# Designing a minibinder for primosomal replication protein N

How do you grip a surface that is both oily and charged? Our site on primosomal replication protein N, from a Burkholderiales bacterium, sets proline, alanine and phenylalanine beside flexible, positively charged arginines. Nonpolar groups favor burial, while charges resist leaving water unless they find a partner.

Here is the target: MLGATGFLPADPDRGNSSRMLGNVNRVQMNATLIERTALRFTPAGIPVIEAQLQHLSDTVEAGTSRRLDFPFAVIAIGGTARQLASERLGCELALSGFLAPRSRRSTRLLVHVLEFSRVDAPAEASAIRNDEKARTE

And here is our starting minibinder, 75 residues long: SFMTVKELFEEIEKFRKKLLNGEEVSPEEIAKYEKVIDEDGNVFFPWYDENGELKVLDEDNKELKEGYPVRPLLP

The two are predicted to dock like this:
């Protein structure tokens, strides 16, 4: 499980104050919530959470179909952290945020979740039905 | 100057009480305790856990002992 290692939100104010024209750094993804830490709080009382998400999609790149199936780490702070802490594991989220290194010199990237919503379709029910279809062959 | 993790906790608790009492704090005060360093320059993070207990964790979420020397990264 990912913890609160060198992982303070790199700069919660930077997310807000870094909105400059011409400097786009935005990520939009659907992903399944696989695991998350318990909420932790900065000395100032700001909630922080880390989570592992899984992305699955089919896409076309240069005329070739590609299946993307990979885990990735996210962080959320403040109200978004509280919201993420209340979500059920296994649910599908539509999120937006930005990329930043895990630490100043790391090559590992982390998605900072600015906002998300639950995808309305029951992901759990859909997964069960897919498994049942596969078994009925 | 360096202090122990225990002494750091005492400072953070005073700071937290100031905030809870509605006293004004500067952005510098808010930032002061977000990161601490040891004598070798390794960076650590104080956190309240879900039970309200204060801990200092390294990047691998290993807890520092109360006697370990640290100082706030910012003065």
């Amino acid at each position: 499980m990912l913890g609160a290692t060198g992982f303070l939100p790199a700069d919660p104010d930077r997310g807000n104050s870094s909105r400059m024209l011409g400097n786009v750094n935005r990520v939009q993804m659907n992903a399944t919530l696989i695991e998350r830490t318990a909420l932790r709080f900065t000395p100032a009382g700001i909630p922080v959470i880390e989570a592992q998400l899984q992305h699955l999609s089919d896409t076309v790149e240069a005329g070739t179909s590609r299946r993307l199936d990979f885990p990735f780490a996210v962080i959320a702070i403040g109200g978004t952290a509280r919201q993420l802490a209340s979500e059920r594991l296994g649910c599908e989220l539509a999120l937006s945020g930005f990329l930043a290194p895990r630490s100043r010199r790391s090559t590992r990237l982390l998605v900072h979740v600015l906002e998300f919503s639950r995808v309305d379709a029951p992901a759990e029910a859909s997964a069960i039905r897919n498994d049942e279809k596969a078994r009925t062959e | 100057s360096f202090m122990t993790v225990k002494e750091l906790f005492e400072e953070i608790e005073k700071f937290r009480k100031k905030l809870l009492n509605g006293e004004e704090v500067s952005p510098e005060e808010i930032a002061k305790y977000e990161k601490v360093i040891d004598e070798d320059g390794n960076v650590f993070f104080p956190w309240y856990d879900e039970n309200g207990e204060l801990k200092v964790l390294d990047e691998d979420n290993k807890e520092l002992k109360e006697g370990y020397p640290v100082r706030p990264l910012l003065p």

Every structure we look at, and every gain, loss or tie, comes from computation rather than experiment.

At the outset, the binder's first two helices meet the target's Pro43–Ala44 loop, and its second strand lies against target Arg40, Phe41 and Thr42. Each step mutates the best design so far, which we call the baseline. Mutations always refer to the binder.

## Step 1: Tyr33Phe/Trp47Ser/Asp58Asn

Tyr33, in the second helix, rests on target Pro43. Trp47, in the second strand, spreads across target Leu8, Arg40, Phe41, Thr42 and Val48, while loop residue Asp58 grazes target Thr5. With these mutations, predicted binding comes out about equal to the baseline, so we keep the original.

The binder shifts. Phe33 still meets Pro43, Ser47 touches only Arg40, and Asn58 has no stable partner. New contacts with target Arg102 and Ser103 may offset the lost packing.

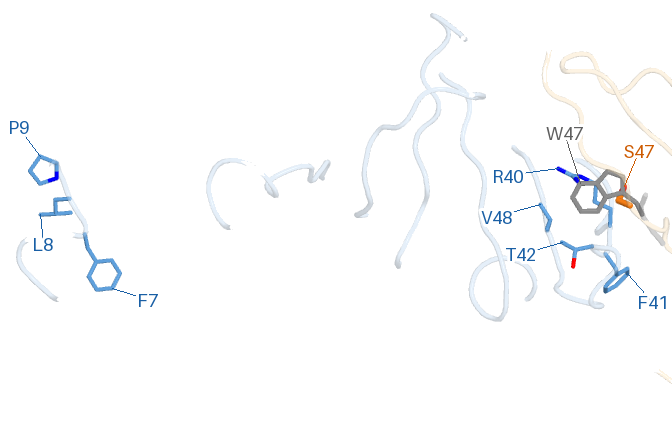
Trp47Ser near target Leu8, Arg40, Phe41, Thr42 and Val48, with the old side chain gray, the new one orange and the target blue. The close-ups each come from a single predicted structure, whose polar contacts are dashed; the text counts only contacts that most of the models share.

## Step 2: Trp47Ser

Now we remove that broadly packed tryptophan on its own. With Trp47Ser, the binder likely ranks above the baseline, and we carry it forward.

Ser47 hydrogen-bonds to target Arg40, the binder repositions, and its Glu50 reaches target Leu39. Perhaps the bulky ring was holding the strand in a less favorable position: touching more residues need not mean fitting better.

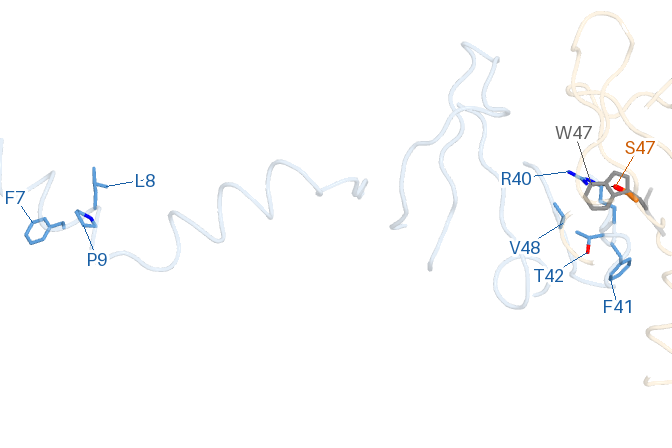
Trp47Ser beside target Arg40, Phe41, Thr42 and Val48.

## Step 3: Phe15His/Tyr48Met/Glu59Arg

Phe15, in the first helix, and Tyr48, in the second strand, both lean on target Pro43. Tyr48 also pairs its backbone with target Phe41, and loop residue Glu59 contacts target Arg102. Against the baseline, this variant loses heavily on predicted affinity, and we drop it.

No reliable bound arrangement emerges. Disturbing the aromatic cover of Pro43 and placing a positive charge near Arg102 are both plausible causes.

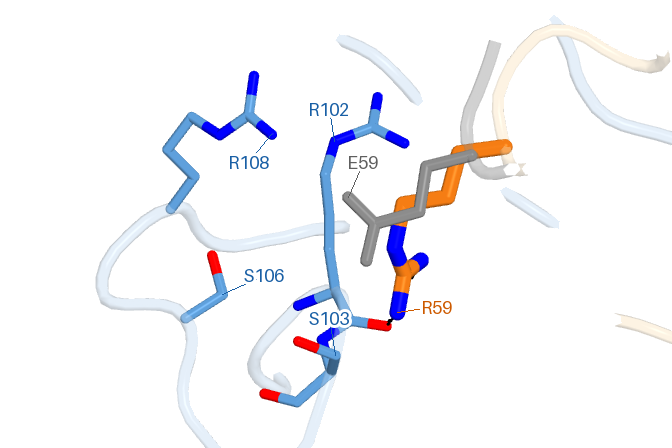
Glu59Arg with target Arg102, Ser103, Ser106 and Arg108.

## Step 4: Arg16Trp/Phe45Tyr/Ser47Ala

From the first helix, Arg16 hydrogen-bonds to the backbone of target Pro43 and Ala44. On the second strand, Phe45 brushes target Arg40 and Arg102, and Ser47 bonds to Arg40. The variant is predicted to lose much of its affinity, so the baseline stands.

Its placement is uncertain. Losing the arginine's hydrogen-bonding tip and the serine's hydroxyl could each contribute, but we cannot separate the mutations.

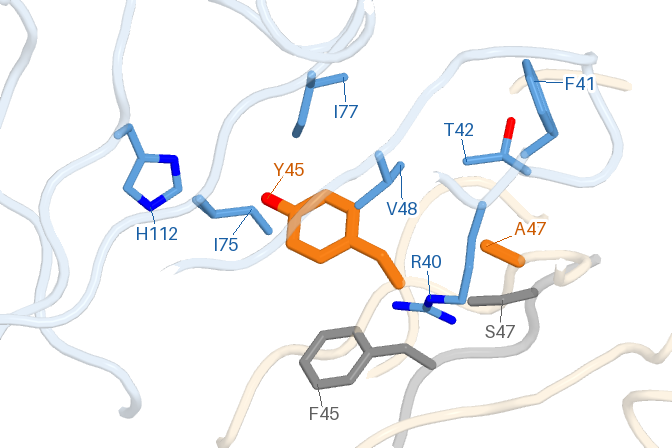
Ser47Ala and Phe45Tyr near target Arg40, Phe41, Thr42 and Val48.

## Step 5: Pro46Leu

Pro46, in the second strand, only skims target Phe41, Thr42 and Pro43. With Pro46Leu, modelled binding comes out far weaker than the baseline, and we keep proline.

There is no dependable binding geometry, and such light contacts hardly explain why. Proline's rigid ring may shape the strand, or leucine may simply need too much room.

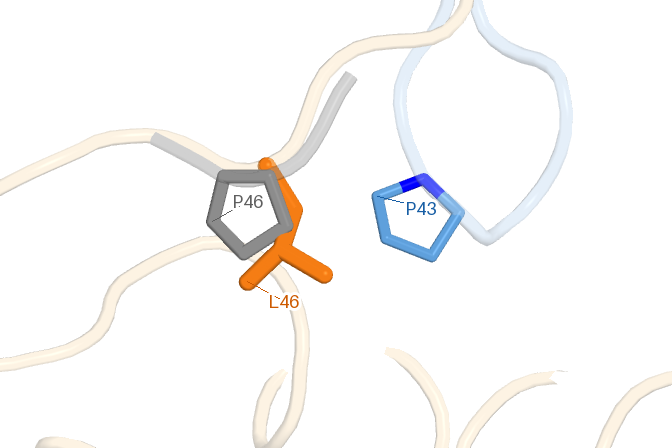
Pro46Leu beside target Pro43, with the variant laid onto the earlier design's pose.

## Step 6: Ile12Leu

Ile12, in the first helix, sits against target Pro43. With Ile12Leu, the binder likely ranks below the baseline, so isoleucine stays.

Leucine still reaches Pro43, but binder Arg16 loses its bond to the backbone of target Ala44. Moving a single branch point may be enough to reseat the helix.

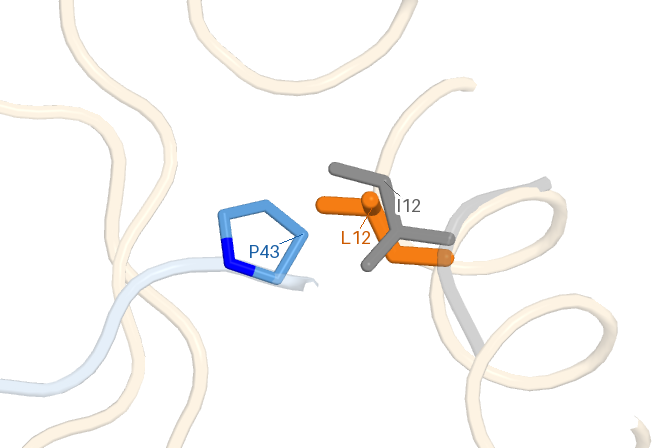
Ile12Leu at target Pro43, with the old binder laid onto the new pose.

## Step 7: Tyr48Glu

Tyr48 offers its backbone to target Phe41 and its side chain to target Pro43. Against the baseline, Tyr48Glu loses on computed affinity and is set aside.

The backbone pairing survives, but the Pro43 contact goes, as does the bond from binder Arg16 to target Ala44. A carboxylate is probably a poor replacement for a ring against this nonpolar loop.

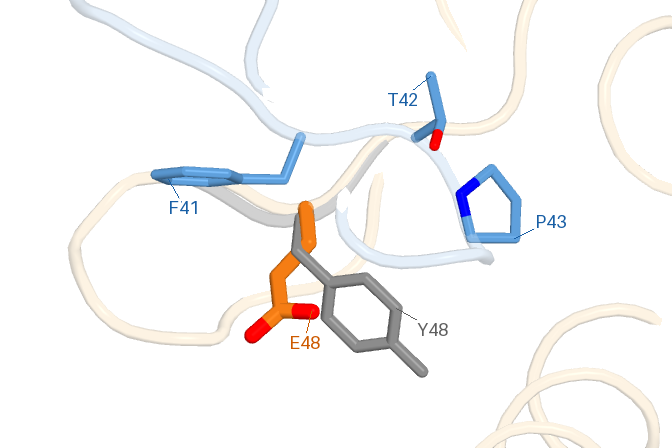
Tyr48Glu alongside target Phe41, Thr42 and Pro43.

## Step 8: Leu19Val/Pro46Lys

Leu19, in the first helix, covers target Ala44, while Pro46 lies lightly against target residues 41–43. This variant is expected to lose a great deal of affinity, and we discard it.

Again we have no trustworthy complex. The result fits a need for proline at 46, although the shorter valine could also uncover Ala44.

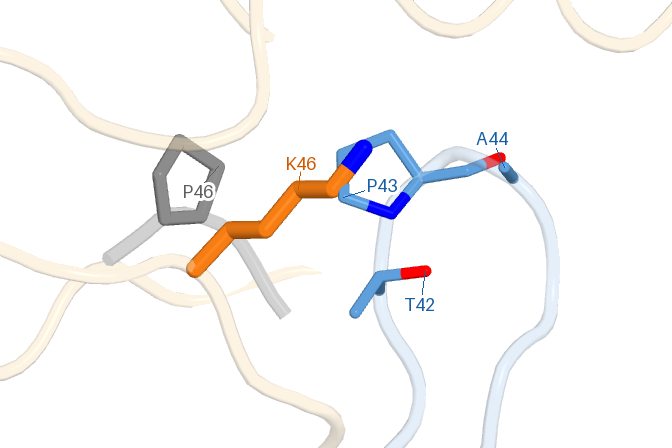
Pro46Lys near target Thr42, Pro43 and Ala44, with the variant laid onto the earlier design's pose.

## Step 9: Tyr33Phe/Lys35Glu/Asp58Asn

Tyr33 touches target Pro43, while loop residues Lys35 and Asp58 have no lasting target contact. With these mutations, predicted binding comes out stronger than the baseline, and we adopt all three.

Phe33 retains Pro43, and Glu35 hydrogen-bonds to target Ser103. Binder Val43, Phe45 and Glu59 gain contacts with target Arg105, Ser103 and Ser106 respectively, though Ser47 loses its bond to target Arg40. Reversing the charge at 35 plausibly suits this arginine-rich loop, especially since the other two mutations showed no benefit in step 1. Still, it is never tested alone.

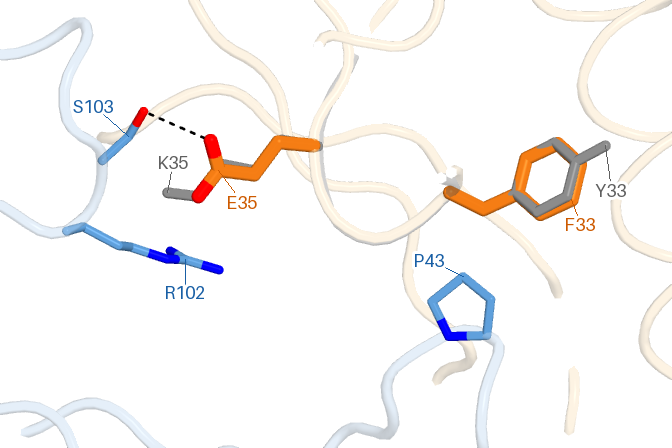
Lys35Glu and Tyr33Phe with target Pro43, Arg102 and Ser103.

## Step 10: Ile37Trp/Phe45Glu/Ser47Arg

Ile37, in the first strand, lies against target Arg105. Phe45 now covers target Arg102 and Ser103, and Ser47 touches target Arg40. With this trio, the binder likely ranks below the baseline, which we retain.

Trp37 keeps Arg105, and Arg47 meets Arg40 and target Thr42. Glu45 forms a salt bridge with Arg102 but also approaches the target's Glu50, and binder Glu35 lets go of Ser103. Like-charge repulsion and lost packing may outweigh the new bridge.

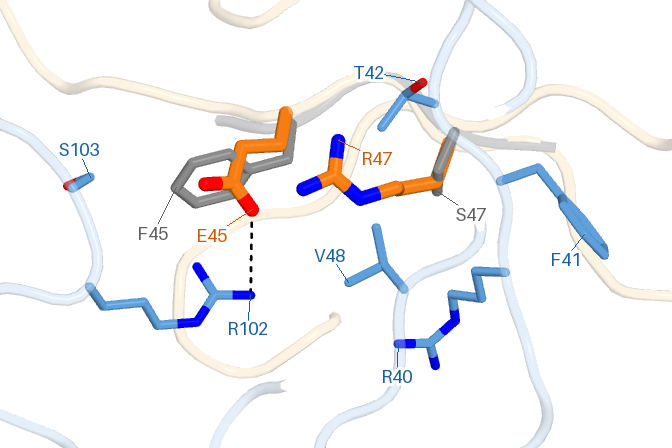
Ser47Arg and Phe45Glu near target Arg40, Thr42, Arg102 and Ser103.

## Step 11: Ile37Tyr/Leu57Gln

Ile37 contacts target Arg105, and Leu57, in the third strand, grazes target Arg40. Against the baseline, this variant ties on predicted affinity, so nothing changes.

Tyr37 holds Arg105 and Gln57 hydrogen-bonds to Arg40, but binder Leu73 loses its Arg105 contact. The gain and loss may cancel.

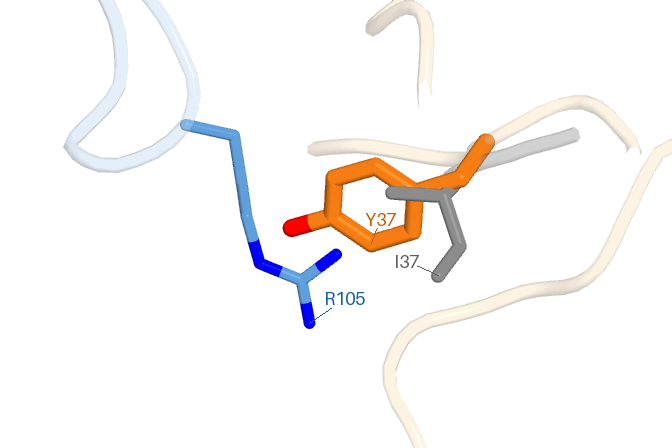
Ile37Tyr against target Arg105.

## Step 12: Glu50Val/Glu59Arg

The binder's Glu50, in a loop, touches target Leu39 and bonds to its backbone. Glu59 hydrogen-bonds to target Ser106 and Arg108. The variant is predicted to lose affinity, and both glutamates stay.

Val50 keeps only the packing. Arg59 bridges to the target's Glu50 and contacts target Arg102, but sits near the positive charge of target Arg40. Binder Asp60 also loses its salt bridge to target Arg108. Removing two acids probably worsens the match to this basic surface.

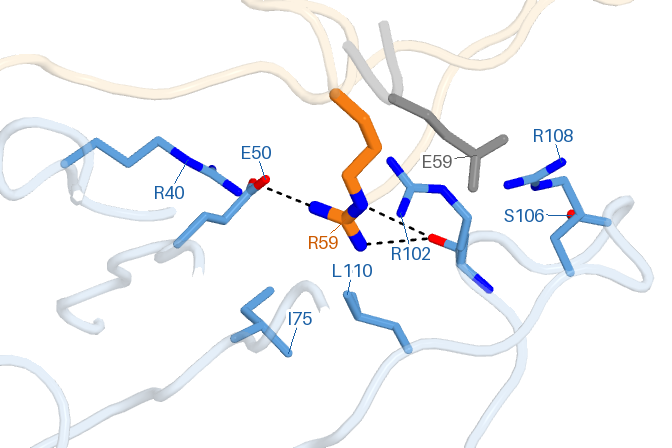
Glu59Arg among target Arg40, Glu50, Arg102, Ser106 and Arg108.

## Step 13: Ser47Ala/Tyr48Leu/Glu59Tyr

Ser47 meets target Arg40, Tyr48 engages target Phe41 and Pro43, and Glu59 bonds to target Ser106 and Arg108. With these mutations, computed binding comes out far weaker than the baseline, and we move on without them.

Ala47 and Leu48 preserve the old contacts, while Tyr59 switches to target Arg102 and Ser103. Binder Phe45 loses Ser103, and binder Asn61 loses the target's Glu50. Losing the acid at 59 may matter, but the contacts do not account for so large a drop.

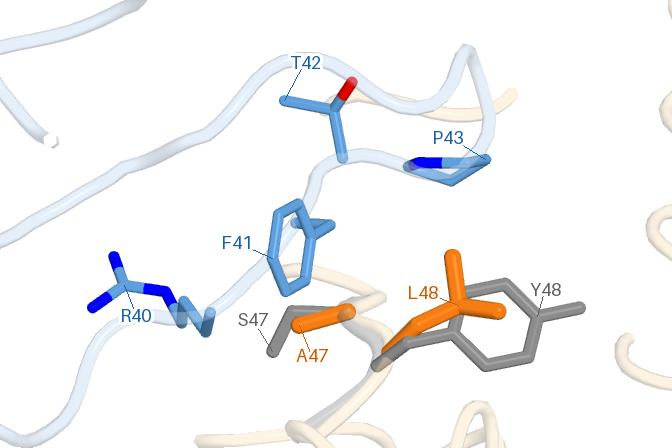
Tyr48Leu and Ser47Ala along target Arg40, Phe41, Thr42 and Pro43.

## Step 14: Ser47Glu/Leu57Ile/Asn61Gly

Ser47 and, more faintly, Leu57 touch target Arg40, while loop residue Asn61 hydrogen-bonds to the target's Glu50. With these mutations, the binder likely ranks alongside the baseline, which stays in place.

Glu47 forms salt bridges with target Arg40 and Arg102, whereas Ile57 and Gly61 have no steady partners. Better charge pairing may just compensate for the contacts surrendered.

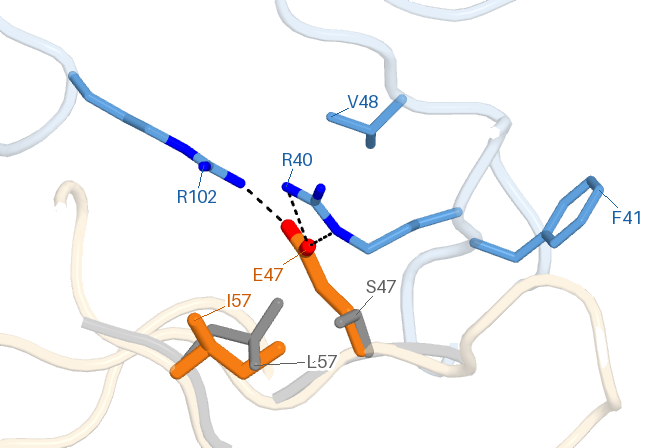
Ser47Glu and Leu57Ile near target Arg40, Phe41, Val48 and Arg102.

## Step 15: Ile37Trp/Gly41Gln/Asn61Glu

Ile37 rests on target Arg105, which Gly41 in the second strand only brushes. Asn61 bonds to the target's Glu50. Against the baseline, this variant loses on modelled affinity and is not kept.

Trp37 and Gln41 both contact Arg105, but binder Val43 and Leu73 no longer do, suggesting crowding. Glu61 bridges to target Arg40 and Arg102 while approaching the target's Glu50, so attraction probably comes with repulsion, as in step 10.

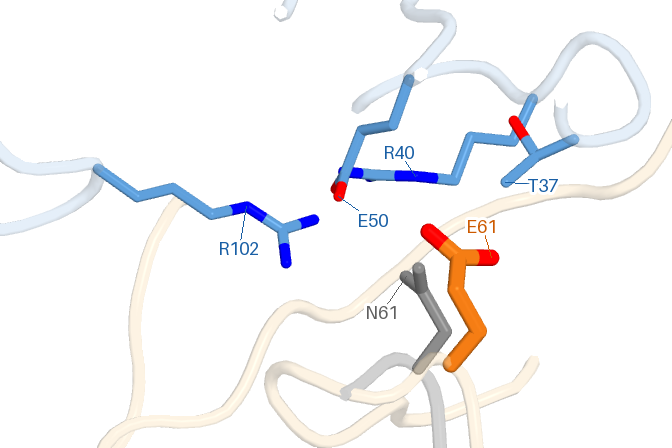
Asn61Glu among target Thr37, Arg40, Glu50 and Arg102.

## Step 16: Phe45Tyr

Phe45 lies across target Arg102 and Ser103. The Phe45Tyr variant is expected to keep its affinity, and we stay with phenylalanine.

Tyrosine makes the same contacts. The ring apparently does the work, with little added by the hydroxyl.

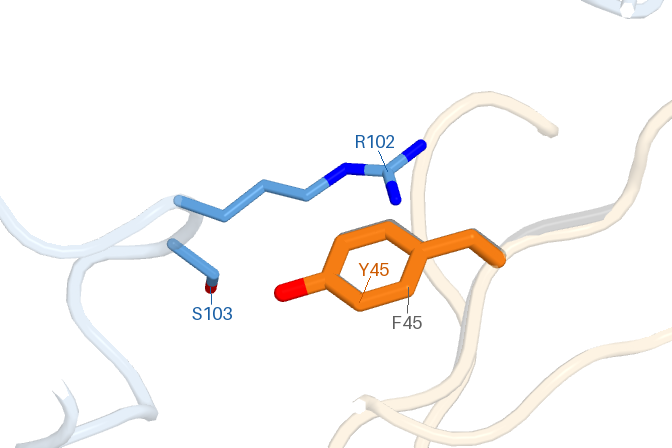
Phe45Tyr against target Arg102 and Ser103.

## Step 17: Asp49Gln/Leu73Asp

Asp49, in the second strand, skims target Leu39, Arg40 and Phe41. Leu73, in a loop near the C-terminus, leans on target Arg105. With this pair, predicted binding comes out stronger than the baseline, and we keep both.

Gln49 remains peripheral. Asp73 still lies against Arg105 and now forms salt bridges with it and target Arg104. That pairing is the likelier explanation, though the two mutations are not separated.

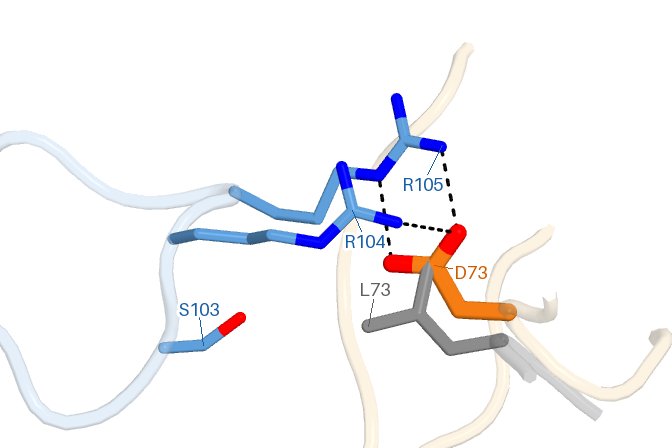
Leu73Asp beside target Ser103, Arg104 and Arg105.

## The resulting design

Our best design carries Tyr33Phe/Lys35Glu/Trp47Ser/Asp49Gln/Asp58Asn/Leu73Asp. It is predicted to bind far better than the start, through a confidently modelled interface.

Its sequence is: SFMTVKELFEEIEKFRKKLLNGEEVSPEEIAKFEEVIDEDGNVFFPSYQENGELKVLNEDNKELKEGYPVRPDLP

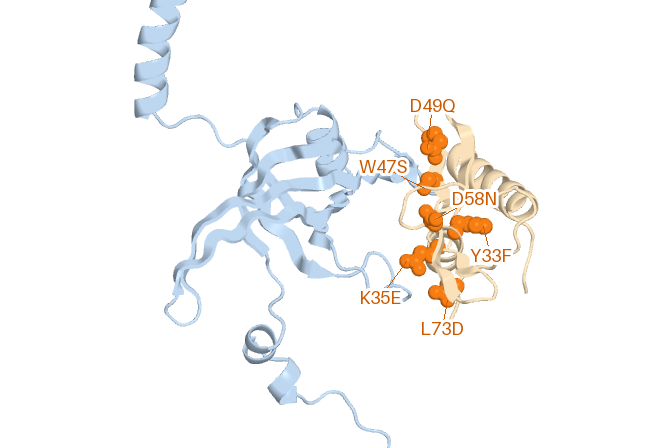
The final complex, with the target pale blue, the binder pale orange and side chains that differ from the start as orange spheres.

## What this target wants

Around target Pro43 and Ala44, the predictions favor closely fitted nonpolar side chains: binder Ile12, Phe15, Leu19 and a ring at 33, with Arg16 bonding to the loop's backbone. On the second strand they favor keeping Pro46 and Tyr48, whose backbone pairs with target Phe41. Facing target Arg40, a small serine at 47 is preferred to tryptophan.

Along the target's basic loop, from Arg102 to Arg108, the predictions favor acids at binder positions 35, 59, 60 and 73, supported by packing from Ile37, Val43 and an aromatic ring at 45. Much of this evidence comes from combined mutations, so individual assignments remain tentative.

They caution against arginine at 59, tryptophan at 37, and acids at 45 or 61, which approach the target's own Glu50. Negative charge appears most useful where it meets the basic loop without facing another acid or displacing a well-packed ring.